The target is a cupin domain-containing protein, or possibly one domain of it, with this sequence: MAAIGNPLSKTTATPNVNAVDAREIPELDPQPRDADGHGYVDFLASDKLSVGLAVWPRGATDHQRPHSEDEVYYVIEGRGTIRVADEDRLVQPGSLIFVGAGVEHRFHDIEDDLRVLVFWAPPHATRS

Its site spans strands and loops, where acidic and basic side chains lie beside a small nonpolar patch. The binder is an antibody Fv that starts as: VH: QVQLVQSGAEVKKPGASVKVSCKAFGYTSTNKIMHWVRQAPGQGLEWVGWISLSDGDTNYAQKFQGRVTMTRDTSISTAYMELSRLRSDDTAVYYCARKEIDPETDERREYWGQGTMVTVSS VL: DIQMTQSPSSVSASVGDRVTIACRASQSINNYLNWYQQRPGKAPQLLIYAASILESGVPSRFSGSGSGTDFTLTINSLQPEDFATYYCQQAINWKTTFGGGTKLEIK

Structure prediction before any mutation:
Amino acid sequence: MAAIGNPLSKTTATPNVNAVDAREIPELDPQPRDADGHGYVDFLASDKLSVGLAVWPRGATDHQRPHSEDEVYYVIEGRGTIRVADEDRLVQPGSLIFVGAGVEHRFHDIEDDLRVLVFWAPPHATRS
Amino acid sequence: QVQLVQSGAEVKKPGASVKVSCKAFGYTSTNKIMHWVRQAPGQGLEWVGWISLSDGDTNYAQKFQGRVTMTRDTSISTAYMELSRLRSDDTAVYYCARKEIDPETDERREYWGQGTMVTVSS
Amino acid sequence: DIQMTQSPSSVSASVGDRVTIACRASQSINNYLNWYQQRPGKAPQLLIYAASILESGVPSRFSGSGSGTDFTLTINSLQPEDFATYYCQQAINWKTTFGGGTKLEIK
């Protein structure tokens, strides 16, 4: 099928490239921030999944509620703990955490500002 | 290697309070959630609540809300459960329980204390 | 709170029998279901977590299955040491709950 170059590389380059949706994570700054400094932005979506970026400053309170979506966290920066169901696990840059649909979870004991990619399947409902 | 050791049996009158302790030995994992579960004679298991030994956060079963207080003393790796305004139907064995999770291998084991009998009688 | 219903409340069986115990949740708990064994006079012991994964050291004659709301614990060749009460527990919420228990008596 992919006779020309790497089909999974950076781009299946096409002119006026609606088929490629590439983002530079360091350029994203989730706004607005709430009273605790938490911010979140959804920045990429399809019918099957979505991706957002969440930030929690040191000492912030994570107020999230269980979601109907499966989600994966990937920690870009920071340190803290995530509680998923009745288990606590330390997180740091490079940590990847799967949270199944409906499972109660939150970050806590945030020691350094967290910057976390969030992958959702199905796509995140923006009103959640 | 993990061990949970609870305080001894208590006999109380209705209206009193009881405070049960649970000391943790040998834990190396980051999981510091301590559950409390009770079992009345001849009855099933009933979850009372949990406390995080790391930050003191608590969650209580609705039926105990307002009567139970869980605290900890991290300097001696000990959790406490205090139940107030005791009634005869609070007579039960009270257990603490905690997981050890190896952060590198993800091996899990769940450990329970030996139980503390609390008898409430007039 | 999520209610956990176990059936039967008790069962009598012979050594070597296959025994099945059911647990039903009042709403979906995905696969966040634990099974415990409690022998008389002892603290409970975790047998199975995540609906189907055996705790370290648990004999392979124990198995768990199910997802969503309906779950099953199976003992494929009942041994004398399996005389105990078995509890399911949902672990999807921080406010966890136990089923009412199933007492297994060996004839």

Binder residues are marked heavy or light, and numbering runs sequentially along each chain. Every structure and outcome here is a model's prediction, and none comes from an experiment. The starting design serves as the first lead.

Are heavy threonine 30 to proline and heavy arginine 108 to glycine tolerated without loss of affinity? No, predicted affinity falls, and the current lead stays. In the lead, heavy Thr30 rests against target Leu90, and heavy Arg108 forms a salt bridge with target Glu87. The mutant cannot be placed reliably, but glycine has no charge to offer, and either edit could disturb its loop.

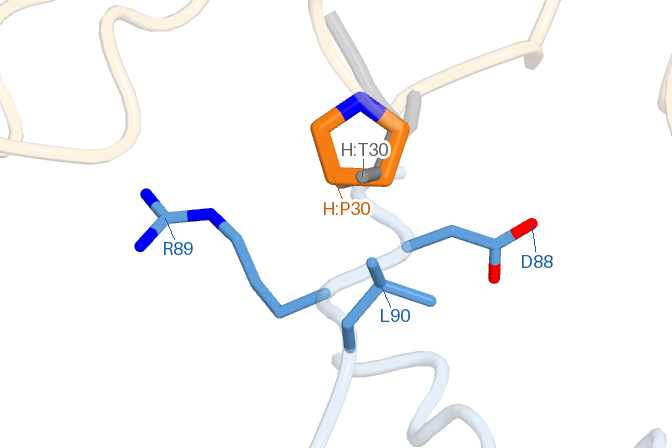
Heavy threonine 30 to proline near target Asp88, Arg89 and Leu90, with the old side chain gray, the new one orange and target residues blue. The close-ups each come from a single predicted structure, whose polar contacts are dashed; the description keeps to bonds found in a majority of the models.

Will the target be bound less tightly after heavy arginine 108 to lysine and light isoleucine 92 to phenylalanine? Yes, weaker binding is predicted, so neither is kept. Light Ile92 lies against target Gly102 and Val103, and the mutant's contacts are uncertain. Lysine keeps the positive charge but may reach target Glu87 less well, though this pair cannot show which edit is responsible.

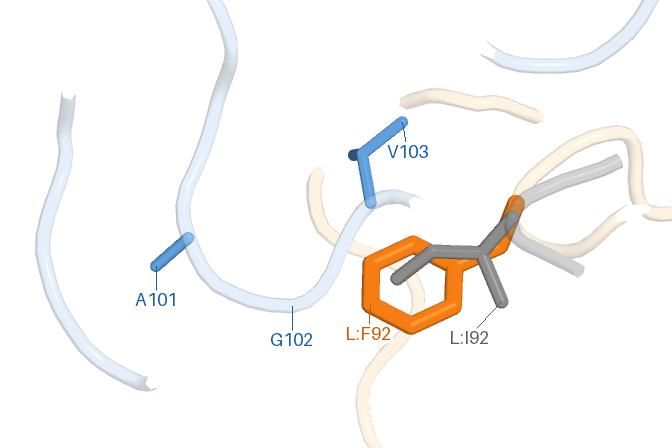
Light isoleucine 92 to phenylalanine beside target Ala101, Gly102 and Val103.

Is this binder improved by heavy aspartate 106 to glutamine and heavy arginine 108 to tryptophan? It appears not; modelled binding worsens, and both are dropped. The original CDR-H3 residues pair with target Arg89 and Glu87, respectively. No dependable pose emerges, but neutral replacements cannot make those salt bridges, which plausibly explains the loss.

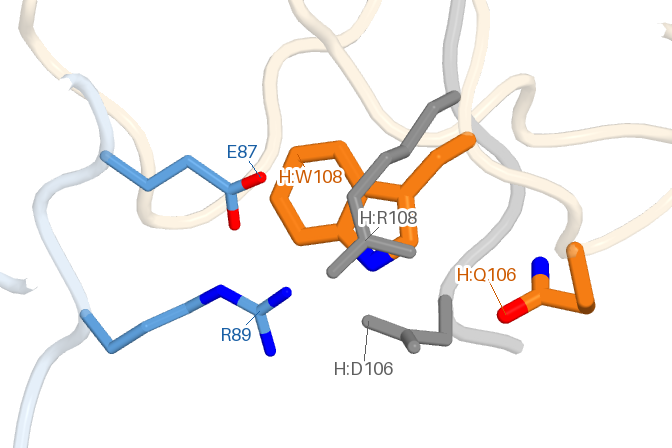
Heavy aspartate 106 to glutamine and arginine 108 to tryptophan, with target Glu87 and Arg89.

Could heavy isoleucine 33 to glutamate and light asparagine 93 to tyrosine cost the binder some grip? Yes, the predicted grip loosens, and the current lead stands. Heavy Ile33 sits against target Arg83, Asp86 and Asp88, while light Asn93 only grazes target Gly102 and Glu104. The new arrangement is uncertain, but the aspartates may repel an incoming glutamate.

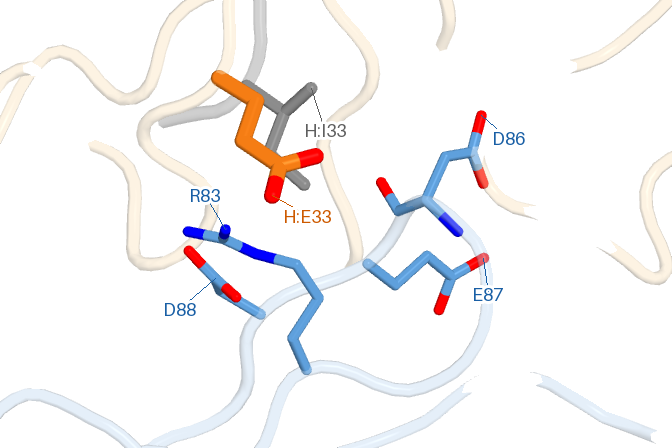
Heavy isoleucine 33 to glutamate, laid onto the earlier pose, with target Arg83, Asp86, Glu87 and Asp88.

Should a mutant with heavy isoleucine 33 to arginine and heavy lysine 99 to arginine bind worse than the current lead? Yes, it is predicted to, and it is set aside. Heavy Lys99 already bridges target Asp86 and Glu87. Positive charge might seem to suit this acidic stretch, but the bulkier arginines could crowd it, or be repelled by target Arg83. Without a trustworthy pose, that remains conjecture.

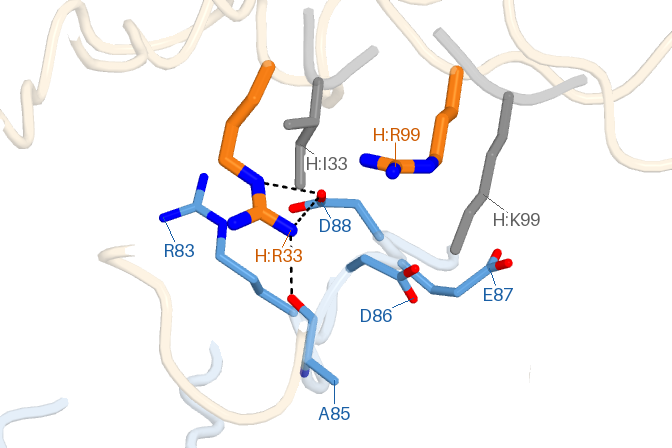
Heavy isoleucine 33 to arginine and lysine 99 to arginine, with target Arg83 and Ala85 through Asp88.

Are heavy isoleucine 33 to glutamate and light tyrosine 32 to valine tolerated? No, computed affinity is lost, and both are discarded. The mutant's placement is unresolved. Glutamate again brings negative charge toward the target's aspartates, and valine may be too short to cover target Val103 as light Tyr32 does.

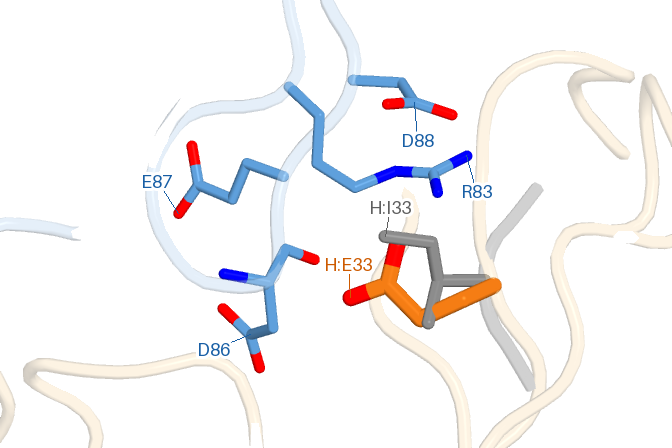
Heavy isoleucine 33 to glutamate, superimposed on the earlier pose, near target Arg83 and Asp86 through Asp88.

Will the target be bound less tightly after light tryptophan 94 to phenylalanine? No, more tightly by prediction, and this mutant becomes the current lead. Phenylalanine still nestles against target Arg83, Ala85, Glu104, His105 and Arg106, and its backbone still hydrogen-bonds to Glu104. Tryptophan's hydrogen bond to the target Ala85 backbone disappears, so it seems dispensable, and the smaller ring may simply fit better.

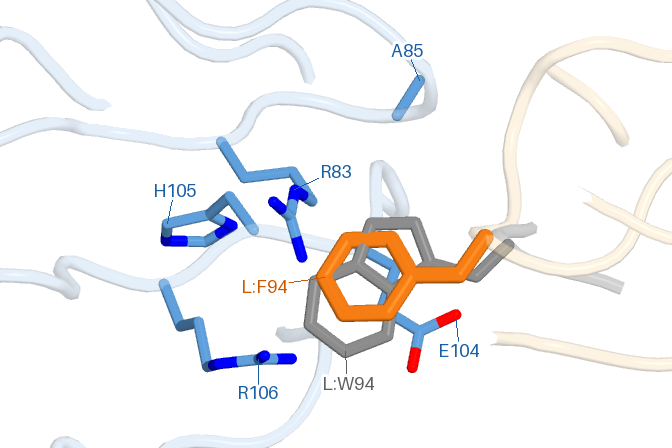
Light tryptophan 94 to phenylalanine among target Arg83, Ala85, Glu104, His105 and Arg106.

Is the binder improved by heavy aspartate 57 to proline and light asparagine 30 to glutamine? It appears not; predicted binding is far worse, and neither is kept. Heavy Asp57 pairs with target Arg83 and Arg106, and light Asn30 hydrogen-bonds to the target Ala101 backbone. The new contacts cannot be read with confidence, but proline removes the charge, and the longer glutamine may misplace its amide.

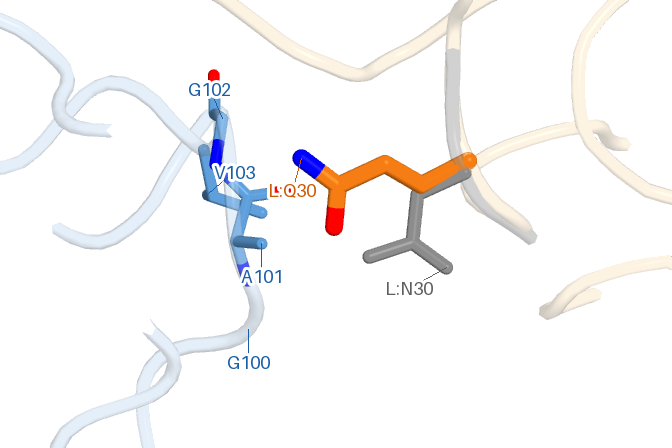
Light asparagine 30 to glutamine, laid onto the earlier pose, beside target Gly100 through Val103.

Could light alanine 91 to serine and light asparagine 93 to glycine cost some grip? No, the modelled grip tightens, and both carry forward. Light residue 91 brushes target Ala85 before and after, while light residue 93 keeps faint contact with target Ala85 and Glu104 and leaves Gly102. These contacts do not explain the gain, though glycine might help CDR-L3 settle.

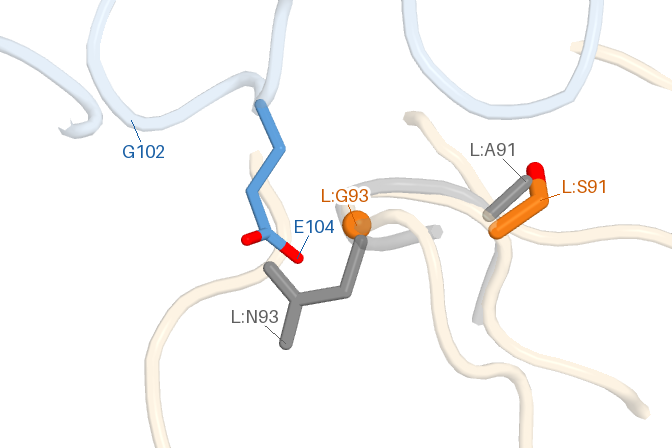
Light alanine 91 to serine and asparagine 93 to glycine, with target Gly102 and Glu104.

Should heavy histidine 35 to asparagine with light phenylalanine 94 to asparagine bind worse than the current lead? Yes, far worse by prediction, so both are dropped. Heavy His35 touches and hydrogen-bonds to target Asp86, and light Phe94 spans the surface from target Arg83 to His105. No reliable pose is found, but the small, polar asparagines probably lack the reach and packing surface of the rings.

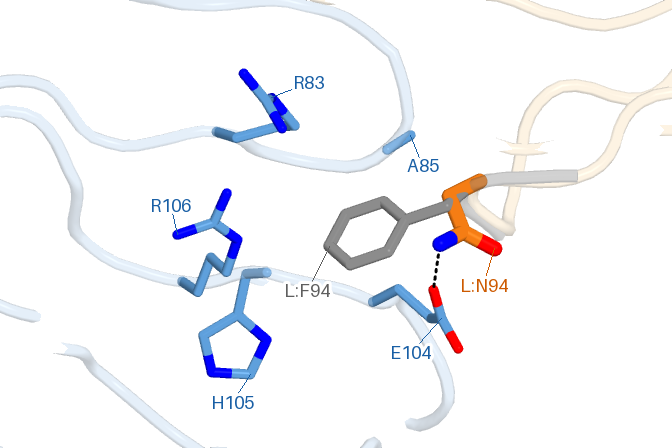
Light phenylalanine 94 to asparagine among target Arg83, Ala85 and Glu104 through Arg106.

Are heavy threonine 30 to valine and heavy isoleucine 33 to histidine tolerated without loss of affinity? No, predicted affinity drops, and the current lead remains. Heavy His33 keeps the packing against target Arg83 and Asp86 and adds hydrogen bonds to Arg83 and the Asp86 backbone. However, heavy Val30 lets go of target Leu90, heavy His35 stops packing against target Asp86, and heavy Ser52 loses its hydrogen bond to target Arg83. The new bonds apparently do not repay these losses.

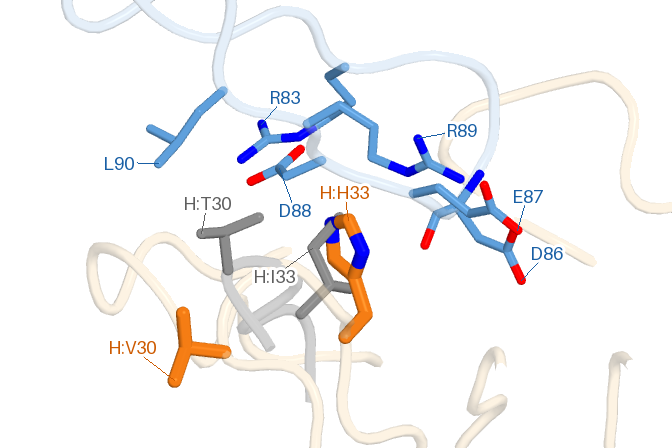
Heavy threonine 30 to valine and isoleucine 33 to histidine, with target Arg83 and Asp86 through Leu90.

Will the target be bound less tightly after heavy asparagine 31 to aspartate and heavy serine 54 to phenylalanine? Yes, much less tightly in the model, and neither is retained. Heavy Asn31 lies against target Glu87 and hydrogen-bonds to the Asp88 backbone, so an acid there may be repelled. Heavy Ser54 skims target Arg83, Asp88, His108 and Asp109, where a large ring may fit poorly. The pose is too uncertain to confirm either idea.

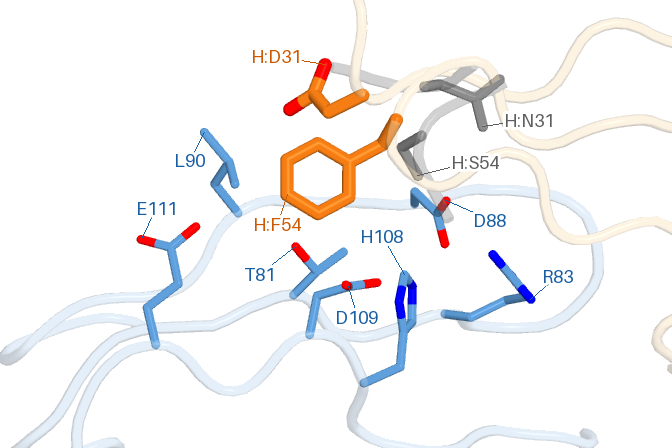
Heavy asparagine 31 to aspartate and serine 54 to phenylalanine, near target Arg83, Asp88, Leu90, His108 and Asp109.

Is the binder improved by heavy aspartate 57 to glutamate and light threonine 96 to serine? It appears so; predicted binding strengthens, and both join the current lead. Heavy Glu57 preserves the salt bridges with target Arg83 and Arg106, while light residue 96 has no lasting target contact in either form. The longer acid may meet the arginines more comfortably, but an indirect contribution from serine cannot be excluded.

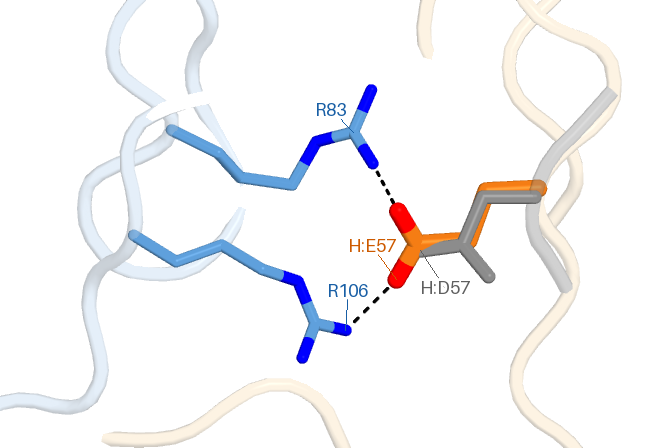
Heavy aspartate 57 to glutamate with target Arg83 and Arg106.

Could light glutamate 55 to arginine and light isoleucine 92 to phenylalanine cost some grip? No, the computed grip tightens, and both are kept. Light residue 55 makes no steady contact before or after. Light Phe92 still covers target Gly102 and Val103 but gives up the backbone hydrogen bond with Glu104. Packing is also lost between heavy Ile33 and target Glu87, and between light Phe94 and target Arg106, so the contacts leave the gain unexplained. The same phenylalanine fares worse alongside heavy Lys108, which casts suspicion on that lysine, although the backgrounds differ.

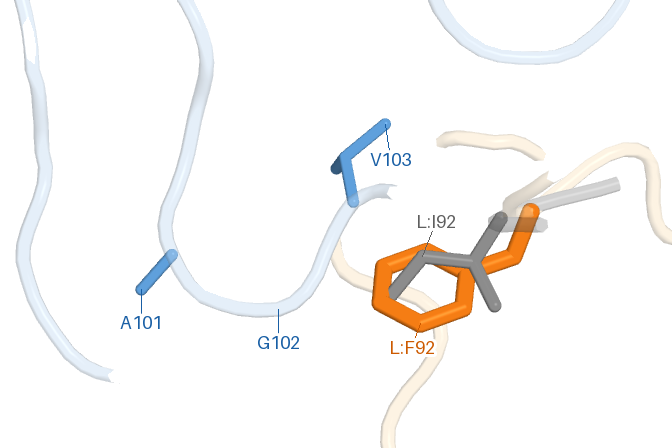
Light isoleucine 92 to phenylalanine with target Ala101, Gly102 and Val103.

Should heavy serine 54 to tyrosine with light glycine 93 to leucine bind worse than the current lead? Yes, it is expected to bind far worse and is set aside. Where contact was faint, heavy Tyr54 now presses on and hydrogen-bonds to target Asp109, and light Leu93 leans on target Glu104. Heavy Ile33, heavy Lys99 and light Tyr32 also gain contacts. Yet heavy Asp55 loses its salt bridges with target Arg83 and Arg106 and its hydrogen bond to His108, which probably outweighs the additions.

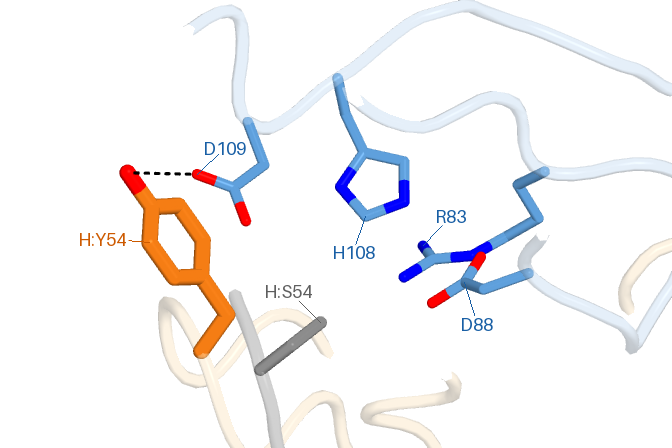
Heavy serine 54 to tyrosine near target Arg83, Asp88, His108 and Asp109.

Are heavy glutamate 110 to methionine and light lysine 95 to threonine tolerated without loss of affinity? Yes, predicted affinity even improves, and both carry forward. Heavy residue 110 has no steady hold on the target in either form, and light residue 95 only grazes target Glu104. Heavy Asn31 gains a hydrogen bond to the target Asp86 backbone, suggesting an indirect effect that cannot be assigned to either edit.

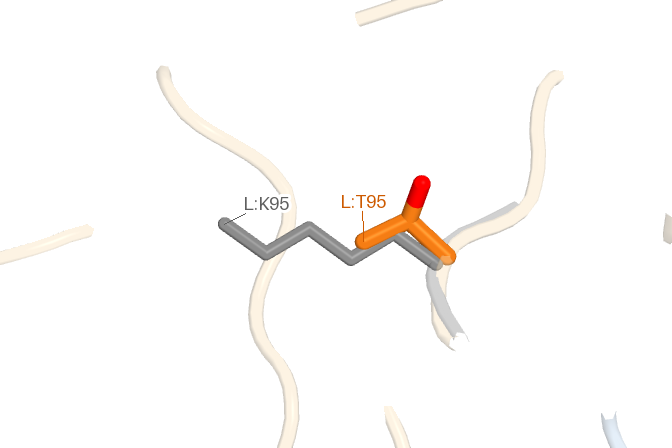
Light lysine 95 to threonine, with no target residue close enough to be drawn.

This mutant is the best design overall, with a confidently modelled interface and far better predicted binding than the start: VH: QVQLVQSGAEVKKPGASVKVSCKAFGYTSTNKIMHWVRQAPGQGLEWVGWISLSDGETNYAQKFQGRVTMTRDTSISTAYMELSRLRSDDTAVYYCARKEIDPETDERRMYWGQGTMVTVSS VL: DIQMTQSPSSVSASVGDRVTIACRASQSINNYLNWYQQRPGKAPQLLIYAASILRSGVPSRFSGSGSGTDFTLTINSLQPEDFATYYCQQSFGFTSTFGGGTKLEIK

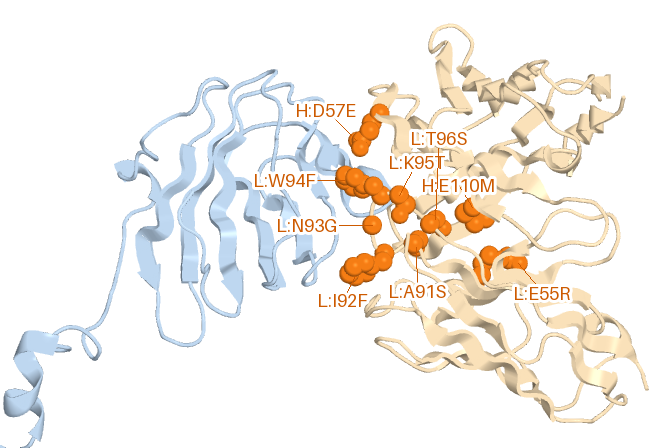
The final complex, with the target pale blue, the binder pale orange and side chains that differ from the start as orange spheres.

The predictions favor a heavy chain that matches the target's charges. Acids at heavy 55 and 57 face target Arg83 and Arg106, heavy Lys99 and Arg108 meet the acidic stretch at target Asp86 and Glu87, and heavy Asp106 pairs with target Arg89. Around them, heavy Thr30, Asn31, His35 and Ser52 supply hydrogen bonds, while heavy Ile33, Trp50 and Ile101 supply packing. On the light chain, Asn30 bonds to the target backbone, and aromatic rings at 32, 92 and 94 cover the surface around target Ala85 and Gly102 through His105. Phenylalanine at light 94 is the only gain traced to a single edit.

The remaining evidence comes from paired edits and is less certain. It favors small residues at heavy 54 and light 93, and argues against charged or polar replacements at heavy 33, an acid at heavy 31, losing the ring at light 94, and any new contact made at the expense of the established salt bridges.